The target is a SWIM-type domain-containing protein from Eubacteriales.

Target sequence: MLRKLLGKVEAGRFGRALAGLQAGWQWEVRHRVFVARGVELRGKVKYSSKVYSVSISPKGASCSCDDFINRGVLCMHIAFVAMAELSHEAAERSAHRQVQEVRAGQ

Starting minibinder: GKSNSEKKFWDALIDIVIDVFAEAGKSKKDLATNLKMVVRIAKRKGIEISKETKERAKEKAIKAFGMSEEEAEEVLKA

Co-folded model of the target and the binder:
């Protein structure tokens, strides 16, 4: 679900989302529920004095920023959330598997 | 720890960028630009992308996008 969403983001906006990781943007998740077709996410992207509400579900994504509201495109904030969530999930799975392998090897 | 979790985050992001761009049919140029960016940001944060992740990413970039080995190596060293 999140991978397909990211694939719909234009490469330039994808790059600006990566710049957000460098700049230390914060993803403050308020709601994360795994459902049959993926995940329901709601929360806020925060940087400097700016706060943007982001929602992602199997049905689509939205953001309170002007890029999304005025253009109807998957903005850099949506991309930032999707990549942060995917990377976090993959990182946690690797850490969990490593712990299980250590236990199994004992 | 925090440092180990952060390292895994950046390794995962490398894989995600390549897989997403390959699945979406993005150009080689766009992949190179964005992948260099991930590597540079990780480097600035003092995070070394694992050798395994770099090798896997290189193989995917060559196979799915037609990068030369030199191009792929340069991108992942950025």
């Amino acid at each position: 679900m999140l991978r397909k969403l990211l694939g719909k983001v234009e490469a330039g906006r994808f790059g600006r989302a990566l710049a957000g990781l460098q700049a230390g943007w914060q993803w403050e998740v308020r709601h994360r529920v795994f459902v049959a077709r993926g995940v329901e996410l709601r929360g806020k992207v925060k940087y400097s004095s700016k706060v943007y509400s982001v929602s992602i579900s199997p049905k689509g994504a939205s953001c309170s920023c002007d890029d999304f509201i005025n253009r109807g495109v998957l903005c850099m904030h949506i991309a930032f959330v999707a990549m942060a969530e995917l990377s976090h999930e993959a990182a946690e799975r690797s850490a969990h598997r490593q712990v299980q392998e250590v236990r199994a090897g004992q | 720890g925090k440092s180990n979790s952060e390292k895994k985050f950046w390794d995962a992001l490398i894989d995600i960028v390549i897989d997403v761009f390959a699945e979406a049919g993005k150009s080689k140029k766009d992949l190179a630009t964005n992948l260099k960016m991930v590597v540079r940001i990780a480097k600035r944060k003092g995070i070394e992308i694992s050798k395994e992740t770099k090798e896997r990413a290189k193989e995917k970039a060559i196979k799915a996008f037609g990068m030369s080995e030199e191009e792929a190596e340069e991108v992942l060293k950025a």

Every structure and binding outcome here comes from a prediction model, and none has been measured.

What happens if the binder's first two helices take three swaps: phenylalanine 9 to histidine, phenylalanine 21 to isoleucine and asparagine 34 to leucine? Computed binding drops sharply. The more polar His9 stays near the target's Ser87 but lets go of Leu21 and Ala84, which suggests this spot wants a hydrophobic ring. Ile21 still meets the target's Phe14, while Leu34 cannot make the asparagine's hydrogen bond to the backbone of Gly15. The starting design remains the template, the running best on which each round builds.

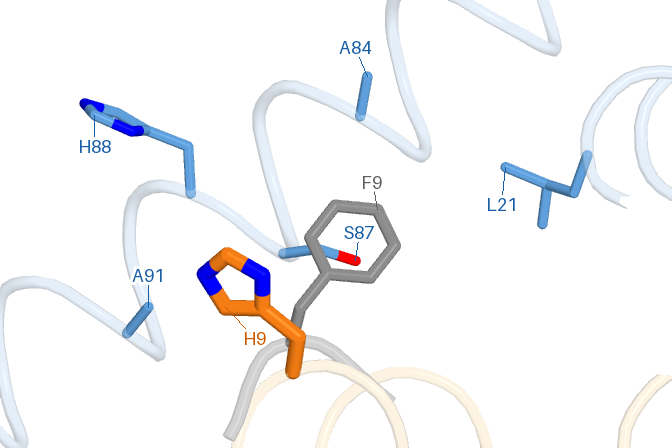
Phenylalanine 9 to histidine near the target's Leu21, Ala84 and Ser87, with the old side chain gray, the new one orange and target residues blue. Each close-up shows one of several predicted models, with close polar atoms joined by dashes; the text goes by what most predictions agree on, which may be fewer bonds.

How about lysine 8 to asparagine, isoleucine 41 to threonine and lysine 45 to methionine? The design is much less likely to bind, by the model. The shorter Asn8 loses the target's Ala95 and a hydrogen bond to Gln98. On the second helix, Thr41 gains a hydrogen bond to the target's Gln22 but gives up Leu18, possibly a poor trade for hydrophobic contact. Met45 makes no lasting contact.

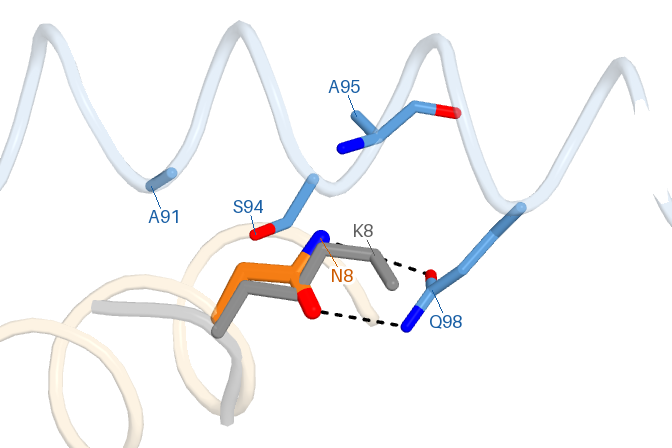
Lysine 8 to asparagine, with the target's Ala91, Ala95 and Gln98.

What does alanine 12 to leucine do alone? Predicted binding is about the same. Ala12, on the first helix, rests against the target's Ser87, whereas the leucine only grazes Leu86 and Ala90. The extra bulk seems to find nothing useful to fill, and the template keeps alanine.

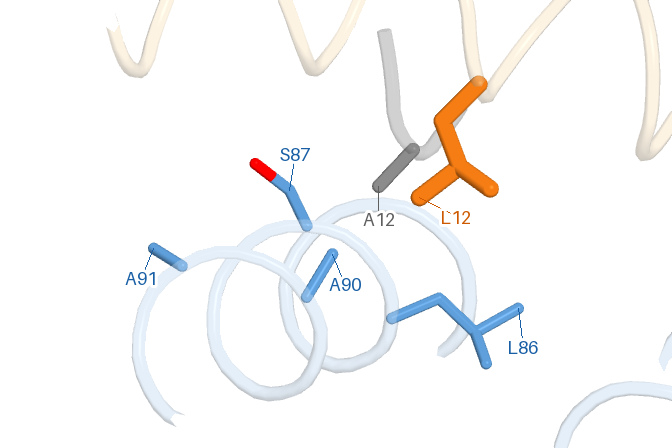
Alanine 12 to leucine beside the target's Leu86, Ser87 and Ala90.

What comes of phenylalanine 9 to serine, phenylalanine 21 to tyrosine and valine 38 to tyrosine? The modelled interaction gets far weaker. Serine is too small to span the target's Leu21, Ala84 and Ser87 as the ring did. Tyr21 keeps the target's Phe14, but Tyr38 hardly meets Leu18, where the compact valine sat. Either loss of hydrophobic contact could contribute.

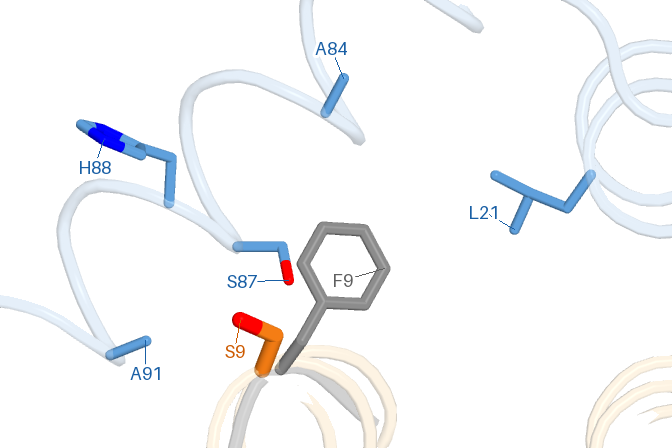
Phenylalanine 9 to serine, with the target's Leu21, Ala84 and Ser87.

And arginine 44 to tyrosine, on the second helix? Computed binding holds level. The tyrosine lies against the target's Gln22, which the arginine only brushed. Added contact at this polar edge appears to be worth little, and the swap is not kept.

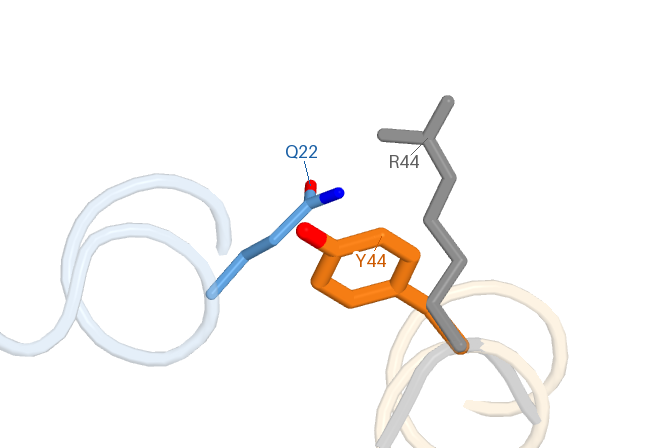
Arginine 44 to tyrosine next to the target's Gln22.

Where do lysine 8 to leucine, alanine 24 to valine and methionine 37 to leucine lead? The predicted effect is strongly negative. Leu8 lies along the target's Ala91, Ser94 and Ala95, without the hydrogen bond to Gln98. Val24 puts a branched side chain against the target's Gly7, where room may be short, and Leu37 no longer reaches Ala19. This round cannot tell which change is costly.

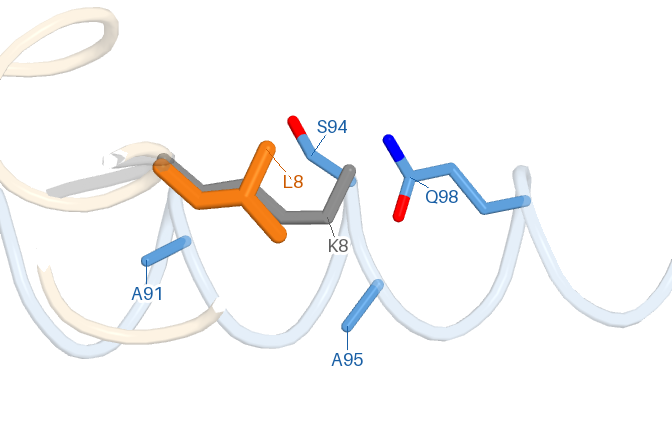
Lysine 8 to leucine, with the target's Ala91, Ser94, Ala95 and Gln98.

How does the binder fare with asparagine 4 to arginine, phenylalanine 9 to histidine and asparagine 34 to isoleucine? It is predicted to bind more weakly. Arg4 only skims the target's Gln98. His9 again loses the target's Leu21 and Ala84, and Ile34 keeps Phe14 and Leu18 but not the hydrogen bond to Gly15. These losses echo the first round, though they remain entangled.

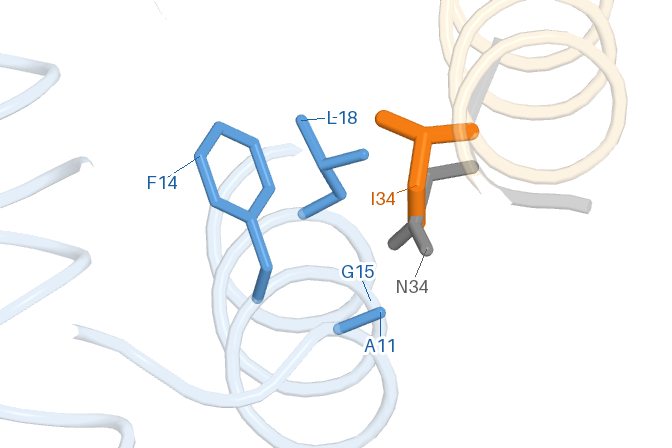
Asparagine 34 to isoleucine among the target's Phe14, Gly15 and Leu18.

What about asparagine 4 to leucine, methionine 37 to lysine and arginine 44 to serine? Computed binding goes up, and all three swaps enter the template. The contacts do not explain the gain. Leu4 has no settled partner, and Ser44 just brushes the target's Gln22, as the arginine did. Lys37 keeps the target's Leu18, presumably through its hydrocarbon stem, but loses Gly15 and Ala19.

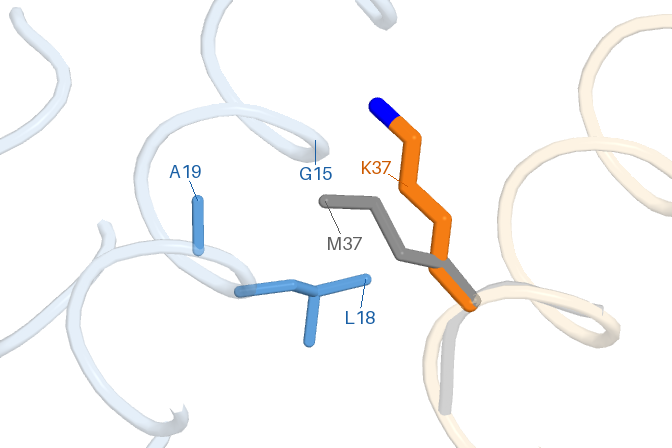
Methionine 37 to lysine, with the target's Gly15, Leu18 and Ala19.

What does lysine 8 to leucine do by itself in this template? The design is predicted to bind more tightly, and Leu8 is carried forward. Both side chains lie against the target's Ala91, Ser94 and Ala95, but an uncharged leucine probably suits this alanine-rich surface better. The backbone at binder positions 9 and 13 also gains hydrogen bonds to the target's Ser87. So the earlier setback with Leu8 likely came from its companion swaps or the older background.

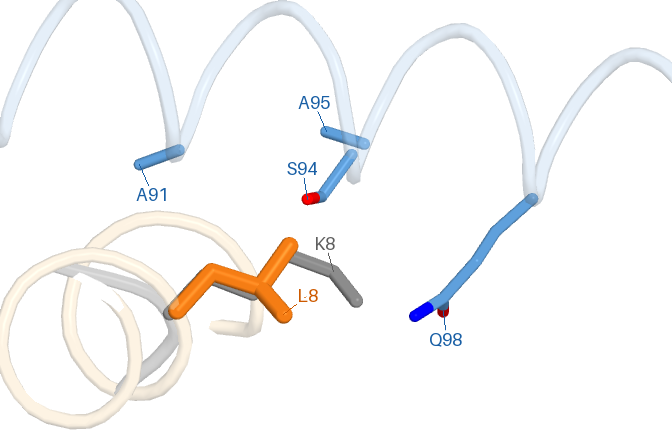
Lysine 8 to leucine against the target's Ala91, Ser94 and Ala95.

What if phenylalanine 21, on the first helix, goes to leucine? The modelled interaction weakens. Leucine still touches the target's Phe14, but it replaces a ring-to-ring contact with a smaller aliphatic one. Elsewhere, the hydrogen bonds to the target's Ser87 disappear and the binder's Trp10 leaves the target's Leu21, while the binder's Lys45 engages Gln22. The phenylalanine may help seat the whole binder.

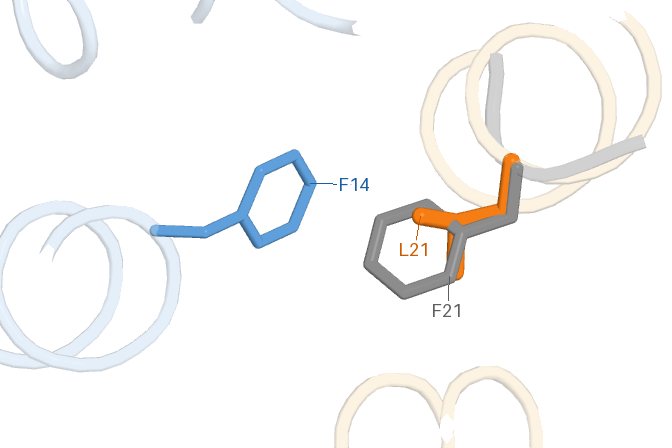
Phenylalanine 21 to leucine beside the target's Phe14.

Does valine 75 to isoleucine, in the fourth helix, make a difference? The predicted effect is neutral. Neither residue has a lasting contact with the target, so the template keeps valine. The hydrogen bonds to the target's Ser87 vanish here too, which suggests they matter little.

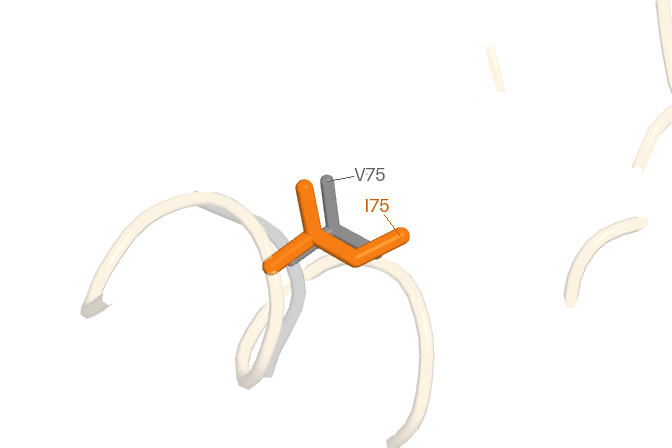
Valine 75 to isoleucine, with no target residue close enough to draw.

What follows from leucine 8 to methionine, alanine 12 to isoleucine and lysine 26 to arginine? Computed binding falls a long way. In the loop after the first helix, Arg26 preserves the hydrogen bonds to the target's backbone at Gly7 and Val9 and adds contact with Glu10. Met8, however, retains only the target's Ser94, Ile12 meets Ala90, and the binder's Phe9 loses Ala84 and His88. A poorer fit along the first helix is a plausible cause.

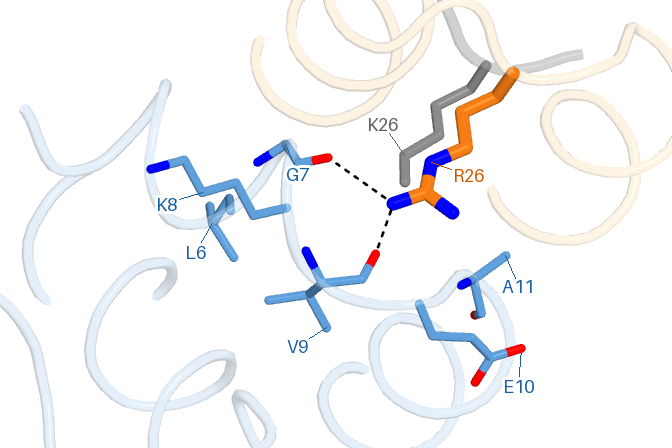
Lysine 26 to arginine near the target's Gly7, Val9 and Glu10.

How do lysine 2 to proline, valine 17 to threonine and glutamate 59 to lysine play out? The design is more likely to bind, by the model, and becomes the template. Thr17, similar in shape to valine, keeps the target's Phe14, and the binder's Phe21 now also reaches Ala11. Pro2 near the chain's start and Lys59 in the third helix have no steady hold on the target. The contacts offer no clear explanation, and no single swap can be credited.

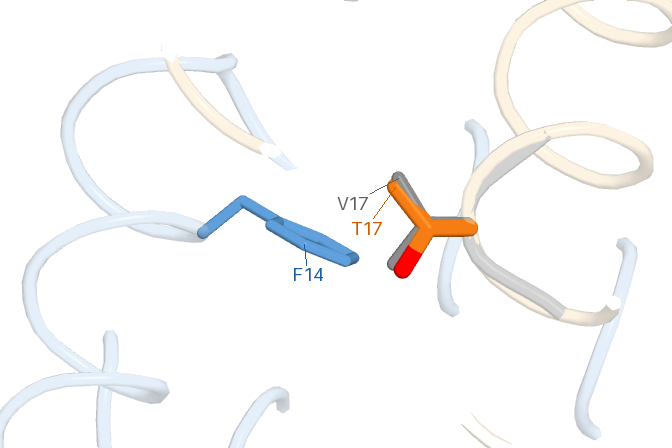
Valine 17 to threonine beside the target's Phe14.

What is the effect of aspartate 19 to glutamate, phenylalanine 21 to isoleucine and asparagine 34 to phenylalanine? Predicted binding is far weaker. Glu19 maintains the salt bridge to the target's Arg3, but Ile21 loses both Ala11 and Phe14. Phe34 touches those residues instead, at the cost of the hydrogen bond to Gly15. A ring supplied from the second helix does not appear to make up for the losses.

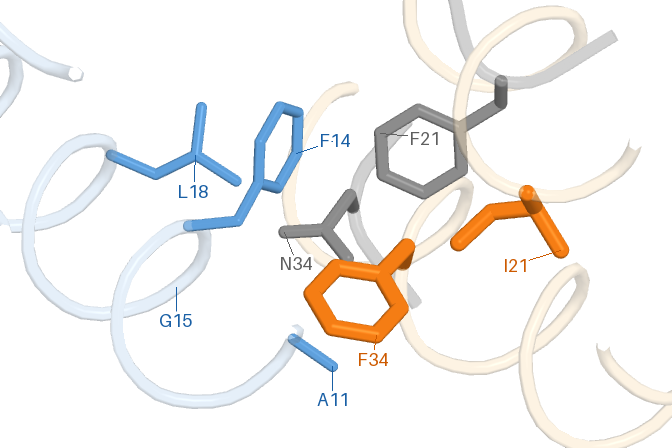
Asparagine 34 to phenylalanine and phenylalanine 21 to isoleucine around the target's Ala11, Phe14 and Gly15.

And serine 5 to methionine, tryptophan 10 to tyrosine and valine 75 to isoleucine? Computed binding hardly moves, so the template stands. Met5 reaches the target's Ala91 and Glu92, the smaller Tyr10 nearly loses the target's Leu21, and Ile75 stays clear of the interface. A gain and a loss may cancel, or neither may count for much.

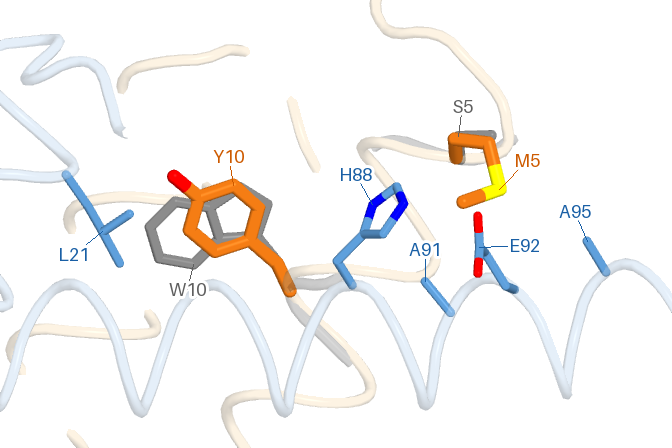
Serine 5 to methionine and tryptophan 10 to tyrosine, with the target's Leu21, Ala91 and Glu92.

What happens with leucine 4 to isoleucine, threonine 17 to phenylalanine and phenylalanine 21 to leucine? The design is far less likely to bind, by the model, which cannot place it reliably on the target. The new contacts are therefore unknown. Leucine at binder position 21 was already unfavorable alone, and a bulky ring at 17 might crowd the target's Phe14.

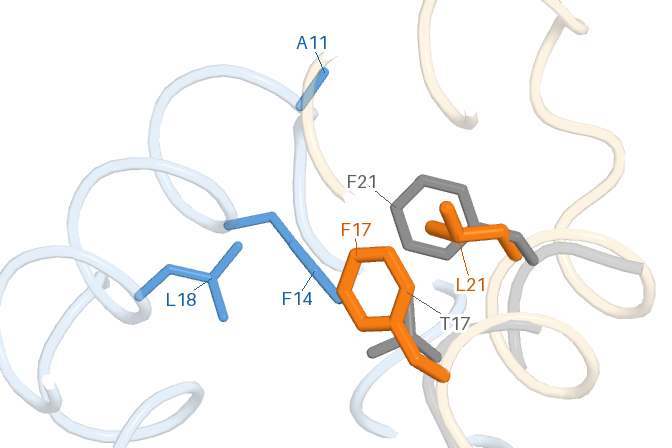
Threonine 17 to phenylalanine and phenylalanine 21 to leucine, with the target's Ala11, Phe14 and Leu18.

How about leucine 4 to arginine, glutamate 23 to asparagine and alanine 24 to methionine? The predicted effect is negative. Arg4 gains a hydrogen bond to the target's Gln98, and Met24 extends from Gly7 to the target's Lys8. Asn23 gives up a negative charge that lay near the target's Arg3. That loss, or the bulk at position 24, may outweigh the added contacts.

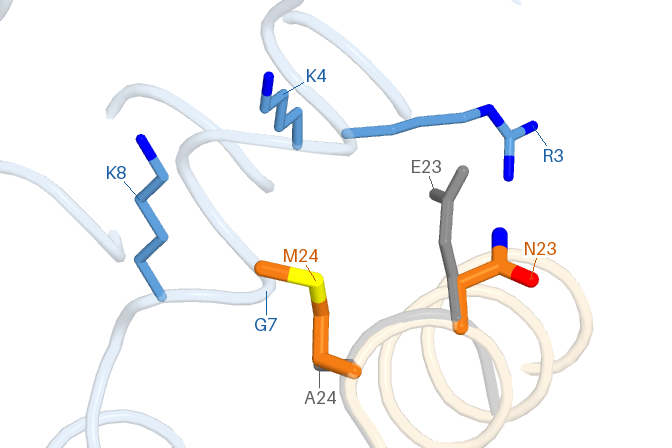
Alanine 24 to methionine and glutamate 23 to asparagine near the target's Arg3, Gly7 and Lys8.

What does leucine 8 to phenylalanine bring? The modelled interaction is about as strong as before. The ring covers the target's Ala91, Ser94 and Ala95 and stretches to Gln98. Leucine seems to supply enough hydrophobic surface already, and it stays.

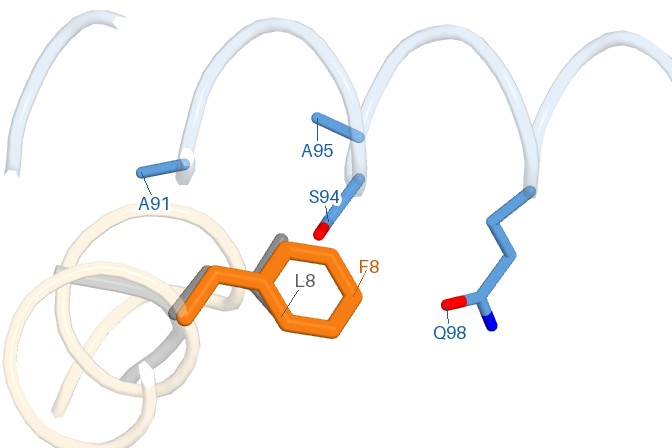
Leucine 8 to phenylalanine along the target's Ala91, Ser94, Ala95 and Gln98.

What do leucine 4 to valine, phenylalanine 21 to glutamate and aspartate 30 to glutamate produce? Computed binding goes down steeply. Glu21 scarcely reaches the target's Phe14 and loses Ala11, and a charge beside that hydrophobic ring is the likeliest culprit. Glu30 also loosens from the target's Ala11, Val4 has no stable partner, and the binder's Asn34 loses its hydrogen bond to Gly15.

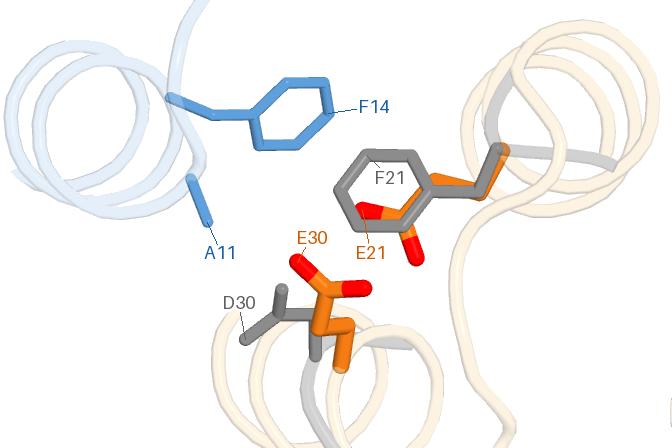
Phenylalanine 21 to glutamate and aspartate 30 to glutamate by the target's Ala11 and Phe14.

The best design is the template from round 13, carrying Pro2, Leu4, Leu8, Thr17, Lys37, Ser44 and Lys59. It has a confidently modelled interface and is predicted to bind far more tightly than the start.

Final sequence: GPSLSEKLFWDALIDITIDVFAEAGKSKKDLATNLKKVVRIAKSKGIEISKETKERAKKKAIKAFGMSEEEAEEVLKA

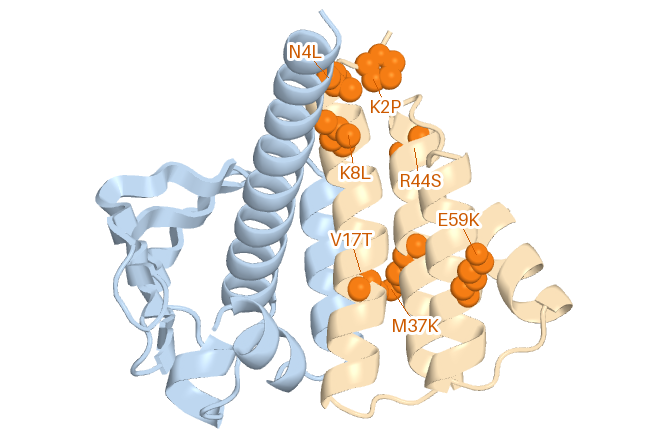
The final complex, with the target pale blue, the binder pale orange and side chains that differ from the start as orange spheres.

The predictions favor a binder that covers this target's hydrophobic patches with its first two helices. The clearest preferences are phenylalanine at binder position 21, against the target's Phe14 and Ala11, and leucine or phenylalanine at 8, over Ala91, Ser94 and Ala95. The binder's Phe9 also looks important in spanning the target's Leu21, Ala84, Ser87 and His88, although it was only changed alongside other residues. The binder's Ile16 and Val20 extend the hydrophobic face, and its Lys37, Val38 and Ile41 surround the target's Leu18.

The favored design also keeps polar anchors: an acid at binder position 19 for the target's Arg3, a basic residue at 26 for the backbone of Gly7 and Val9, and Asn34 for the backbone of Gly15. The predictions argue against replacing Phe21 and, less directly, against polar residues at 9, hydrophobic ones at 34 and anything larger than alanine at 24. Extra contact at the edges, as with tyrosine at 44, brings no computed gain by itself.